The starting design is a 122-residue nanobody that sits against strands and loops of a single-stranded DNA-binding protein from Chitinophagaceae. Every structure and outcome here is a computed prediction rather than a laboratory measurement.

Target: MSNVKNNVQLIGHMGADPEVRTLENGTKMTRIRLATTERYKNKQGVWQDETTWHNIVAWEGVAEKAEKFLKKGAHILLEGKLTSRHYTSPNNEKKFVYEVRATNFILLDKKEMEKSSTHNAVEKEEALPF

Starting design: QVQLQESGGGLVQAGGSLRLSCAASGSVDNIDIMGWYRQAPGKEREFVATIPSDGYANYADSVKGRFTISRDNAKNTVYLQMNSLKPEDTAVYYCAVTIFLSEDYDDYKTYWGQGTQVTVSS

Numbering runs sequentially along each chain, and residues are the binder's unless marked as the target's. CDR3 makes most of the contacts: Y105 nestles among target M29, R31, V57, W59, R85 and E99, while F100 and Y108 cover target L23. CDR1 reaches target H86, and CDR2 meets target E60 and R101. Each design is made from the best so far, called the reference.

## Design 1: S102F

Q: What is the net effect of S102F on predicted binding?

A: A net loss. This CDR3 position keeps its backbone hydrogen bond to target R85, and the ring adds packing on target P90. D106 replaces D104 as a partner of target R21, but the contacts do not clearly explain the loss.

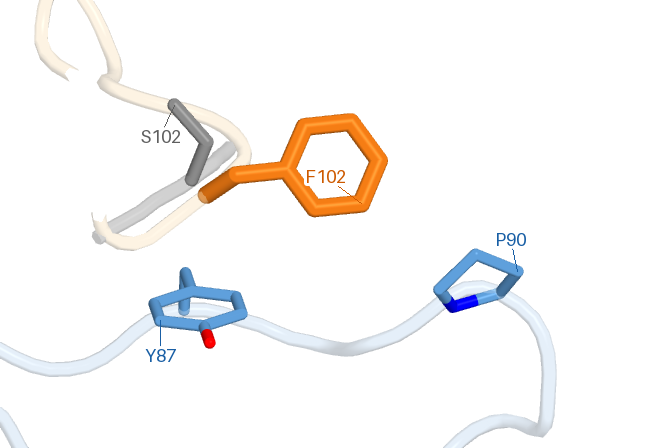
S102F beside target Y87 and P90, with the old side chain gray, the new one orange and target residues blue. These views use one predicted model apiece and draw its polar contacts as dashes; the text follows the consensus of the predictions, so the two can differ.

## Design 2: Y105P

Q: Does Y105P compromise predicted binding?

A: Yes, it does. Proline touches only target M29 and R31, giving up tyrosine's wider packing and its hydrogen bonds to target R85 and E99. It is probably too small for this site, and it has no hydroxyl to offer.

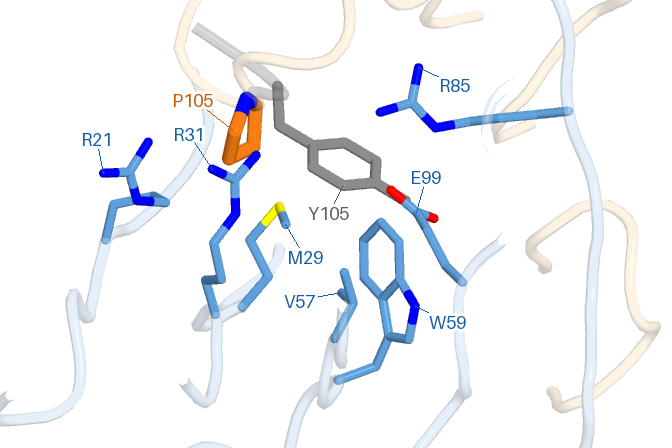
Y105P among target R21, M29, R31, V57, W59, R85 and E99.

## Design 3: D32Q

Q: Does the D32Q variant lose affinity in the prediction?

A: No, predicted affinity is preserved. In CDR1, aspartate only grazes target R85, whereas the longer glutamine packs against it. E103 meanwhile loses its packing on target Y87, so gains and losses may cancel.

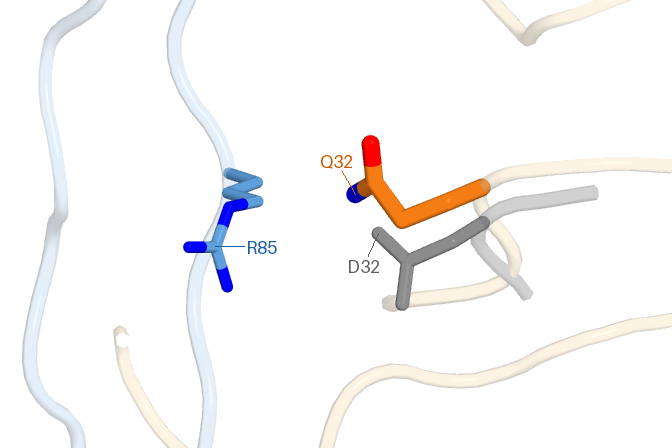
D32Q beside target R85.

## Design 4: D54Q

Q: True or false: the D54Q variant and the reference are predicted to bind about equally?

A: True. This CDR2 residue trades a salt bridge with target R101 for hydrogen bonds to target R101 and the backbone of target S84, apparently a fair exchange.

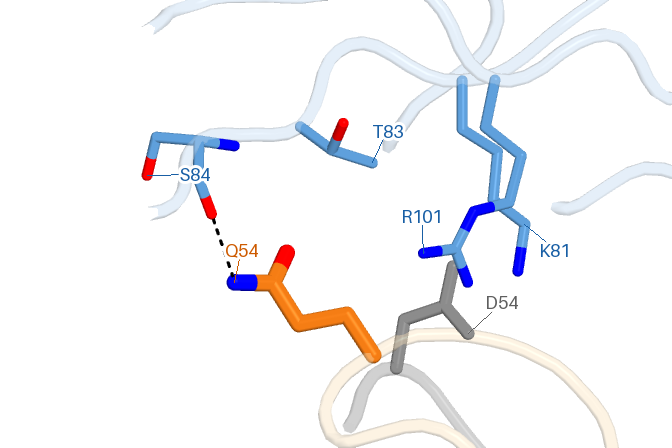
D54Q with target K81, T83, S84 and R101.

## Design 5: P52H

Q: How does the P52H variant compare with the reference in predicted affinity?

A: It far outperforms the reference and takes its place. Proline in CDR2 hardly reaches target R101, while histidine packs against target W59. Y56 also settles on that tryptophan, and D54 gains a salt bridge with target K81. Surrounding the large indole with rings plausibly accounts for the gain.

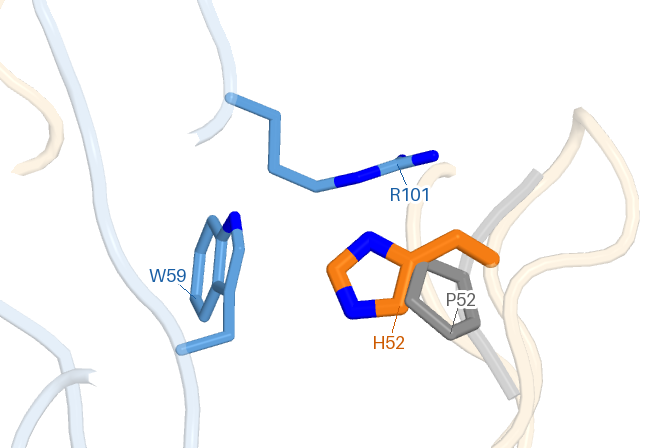
P52H with target W59 and R101.

## Design 6: T110R

Q: What does T110R do to modelled binding overall?

A: It weakens it. In CDR3, arginine packs on target E24 and N25, which threonine only brushes. However, T98 loses its hydrogen bond to target N25 and I33 its packing on target W59, suggesting that the bulkier residue unsettles existing contacts.

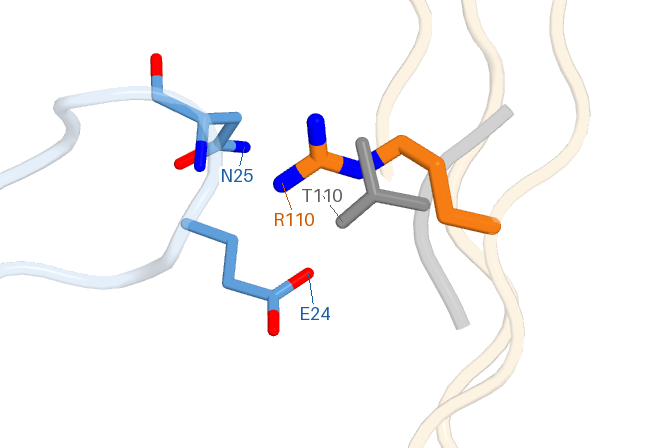
T110R beside target E24 and N25.

## Design 7: S102G/D104T

Q: Is predicted binding compromised by S102G/D104T?

A: No, it is intact. Glycine retains the backbone hydrogen bond to target R85, which needs no side chain. Threonine gives up the salt bridge with target R31, perhaps offset by a new one between D106 and target R21.

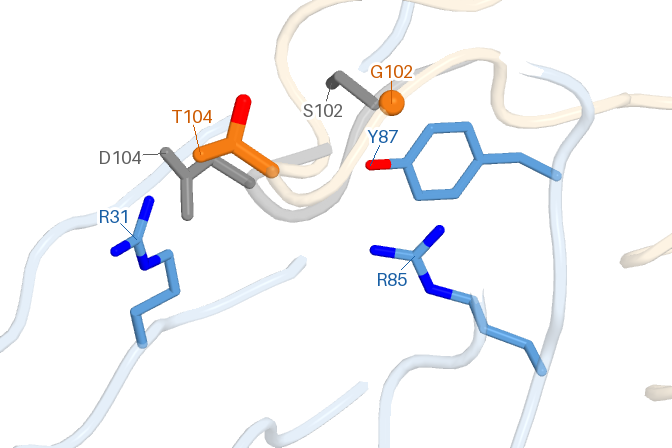
S102G/D104T with target R31, R85 and Y87.

## Design 8: S102G

Q: Does S102G alone cost any predicted affinity?

A: No, it is about unchanged. The backbone bond to target R85 survives again, so serine's side chain appears dispensable. D104 loses its salt bridge with target R31 even without being mutated, which suggests a loosely held pairing.

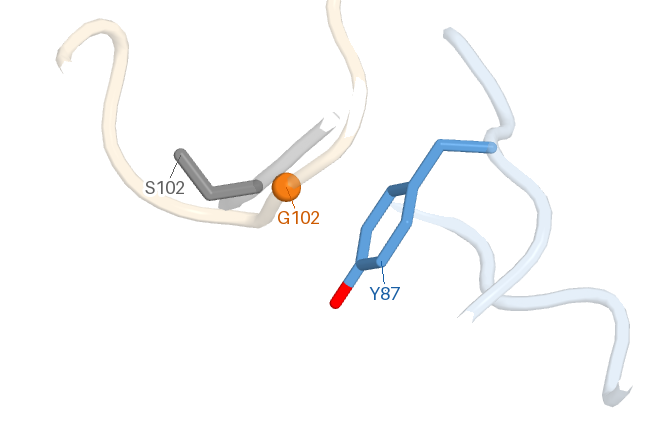
S102G beside target Y87.

## Design 9: T98V/D106F

Q: The T98V/D106F variant is expected to bind about as well as the reference: true or false?

A: True. In CDR3, valine lacks threonine's hydroxyl and packs on target N25 instead of hydrogen bonding to it. Phenylalanine lies against target R21, which aspartate scarcely touches. The new packing may make up for lost polar contacts.

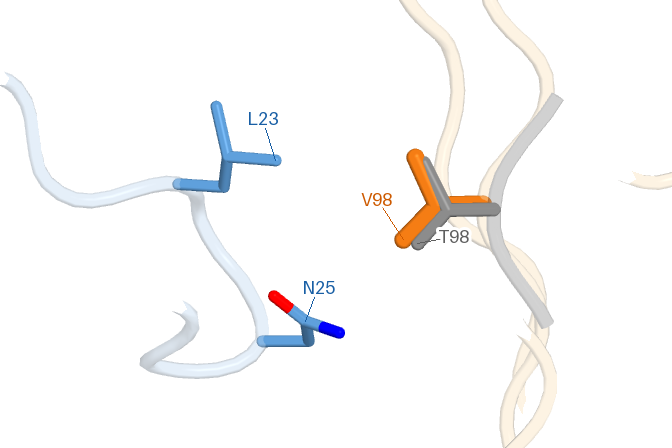
T98V with target L23 and N25.

## Design 10: S102Y/Y105Q

Q: Where does S102Y/Y105Q stand against the reference in computed affinity?

A: It falls short. Y102 keeps the backbone bond to target R85. Q105 still hydrogen bonds to target E99 but no longer packs on target R31, V57 or W59. Either mutation could be responsible, since a ring at 102 and the loss of tyrosine at 105 each fare poorly in earlier designs.

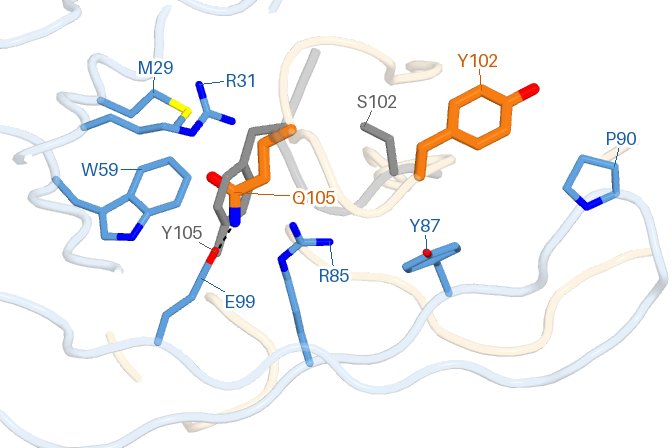
S102Y/Y105Q among target M29, R31, W59, R85, Y87, P90 and E99.

## Design 11: N58R/Y108F

Q: What is the net effect of N58R/Y108F on predicted binding?

A: A large net loss. In CDR2, arginine keeps asparagine's packing on target E60, adding a salt bridge to it and a hydrogen bond to target T27. In CDR3, phenylalanine loses tyrosine's hydrogen bond to the backbone of target E24 and its packing on target L23. D54 also loses its salt bridge with target K81. The losses may outweigh the gains, but neither mutation can be singled out.

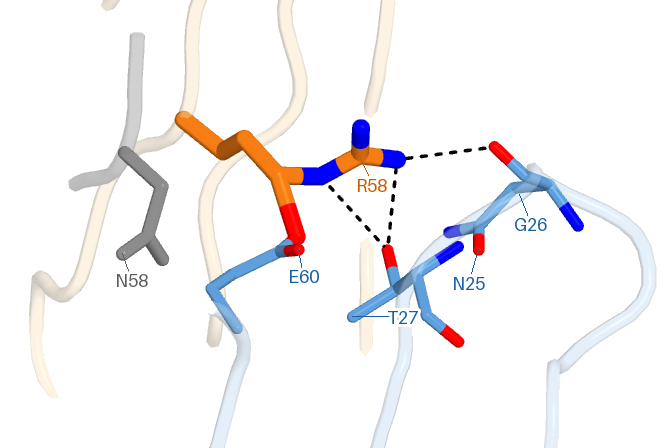
N58R with target N25, G26, T27 and E60.

## Design 12: H52F/D106E

Q: Does H52F/D106E impair modelled binding?

A: No, it holds steady. Phenylalanine rests on target W59 as histidine does, consistent with a flat ring being what matters there. The longer glutamate reaches target R21 for a salt bridge, though the pair brings no net benefit.

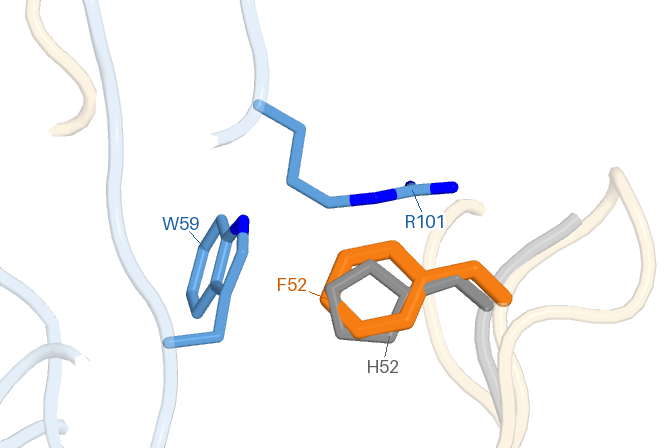
H52F with target W59 and R101.

## Design 13: D29L

Q: Is the D29L variant predicted to lose affinity?

A: No, it is predicted to keep it. Leucine drops the hydrogen bond to target H86 and finds no lasting partner, so this CDR1 contact seems to contribute little.

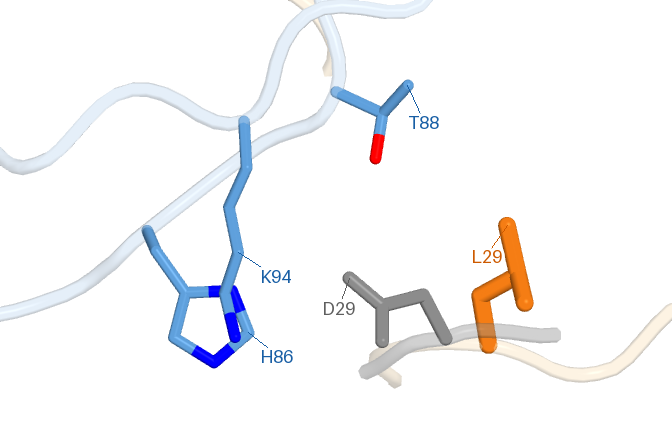
D29L with target H86, T88 and K94.

## Design 14: N30S

Q: True or false: N30S leaves predicted binding about the same?

A: True. Asparagine in CDR1 packs against target H86, and serine hydrogen bonds to it instead. Either small polar residue seems to serve.

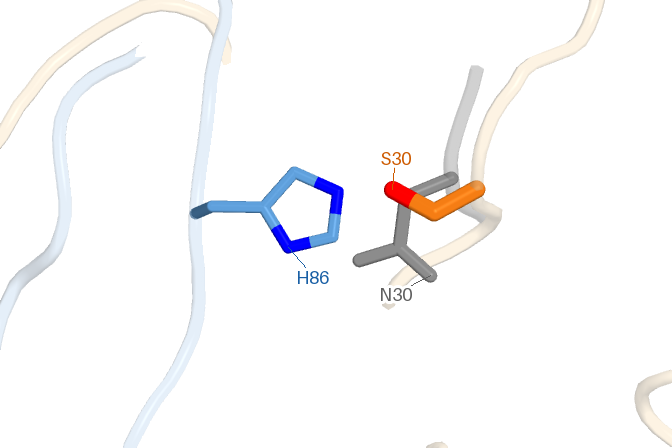
N30S beside target H86.

## Design 15: D104T/Y108E

Q: How does the modelled affinity of D104T/Y108E compare with that of the reference?

A: It is higher, and both mutations join P52H in the reference. Threonine packs on target R31 in place of a salt bridge. Glutamate keeps tyrosine's packing on target L23 and E24 and its bond to the latter's backbone, while adding a salt bridge with target R21. That may outweigh the nearby like charge of target E24, although neither mutation is tested alone.

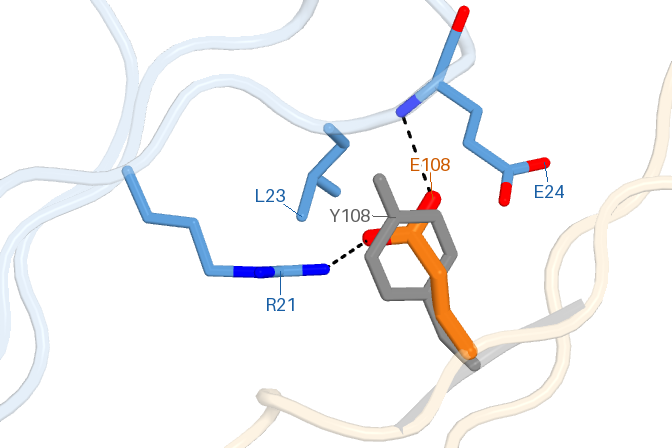
Y108E with target R21, L23 and E24.

## Design 16: N58D

Q: What is the overall effect of N58D on computed binding?

A: A large loss. Asparagine packs against target E60, so an aspartate here would plausibly be repelled. The variant cannot be placed reliably on the target, however, which leaves its contacts and this explanation uncertain.

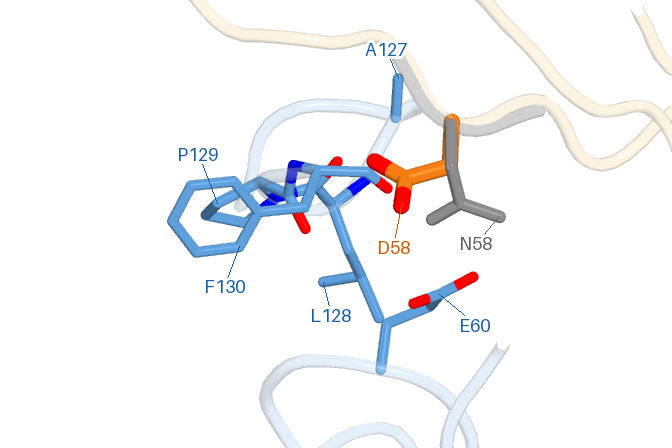
N58D laid onto the reference's pose, with target E60, A127, L128, P129 and F130.

## Design 17: A57T

Q: Does A57T compromise predicted binding?

A: No, it strengthens it, and the mutation is kept. Neither alanine nor threonine at this CDR2 position stays in contact with the target, so the effect is probably indirect. Nearby, D54 gains packing on target T83 and Y56 on target E60, while in CDR1, D29 hydrogen bonds to target H86.

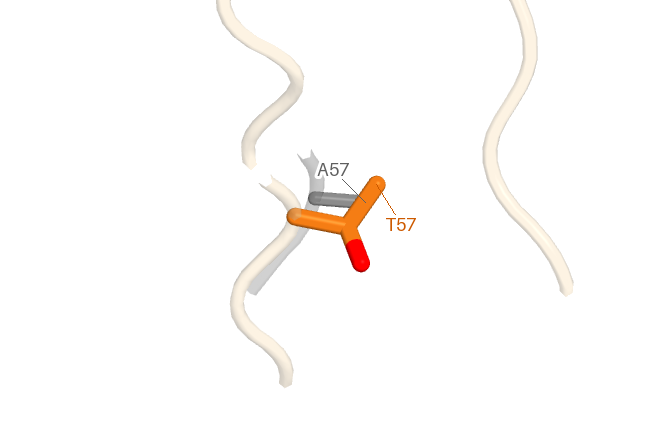
A57T, with no target residue close enough to be drawn.

## The resulting design

The best design carries P52H/A57T/D104T/Y108E. It is predicted to bind far better than the start, with a confidently modelled interface.

Final design: QVQLQESGGGLVQAGGSLRLSCAASGSVDNIDIMGWYRQAPGKEREFVATIHSDGYTNYADSVKGRFTISRDNAKNTVYLQMNSLKPEDTAVYYCAVTIFLSETYDDEKTYWGQGTQVTVSS

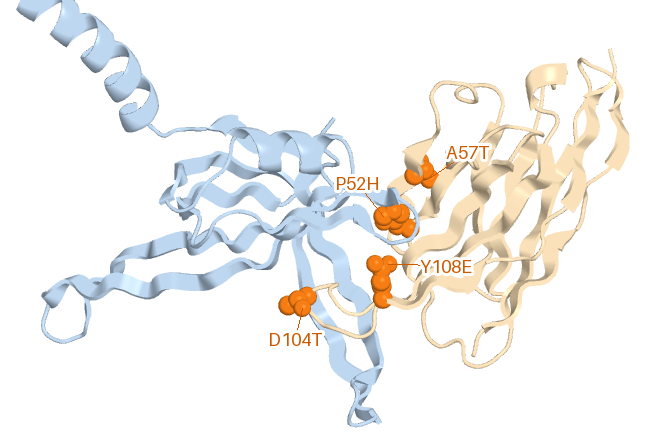
The whole final complex, with the target pale blue, the binder pale orange and side chains that differ from the start as orange spheres.

## What this target wants

In CDR2, the predictions favor a flat ring at 52, histidine or phenylalanine, which joins I33, Y56, F100 and Y105 around target W59. They also favor threonine at 57 and a neutral asparagine at 58, facing target E60.

In CDR3, they favor tyrosine at 105 for its broad packing and its hydrogen bonds to target R85 and E99, and a small residue at 102, where the backbone does the bonding. Glutamate at 108, paired with threonine at 104, suits the patch formed by target R21, L23 and E24. Positions 29, 30, 32 and 54 tolerate the substitutions tried.

The predictions argue against proline at 105, bulky rings at 102, arginine at 110, aspartate at 58 and the pairs S102Y/Y105Q and N58R/Y108F. Several of these add a contact and still fare worse, so each new contact has to be weighed against those it displaces.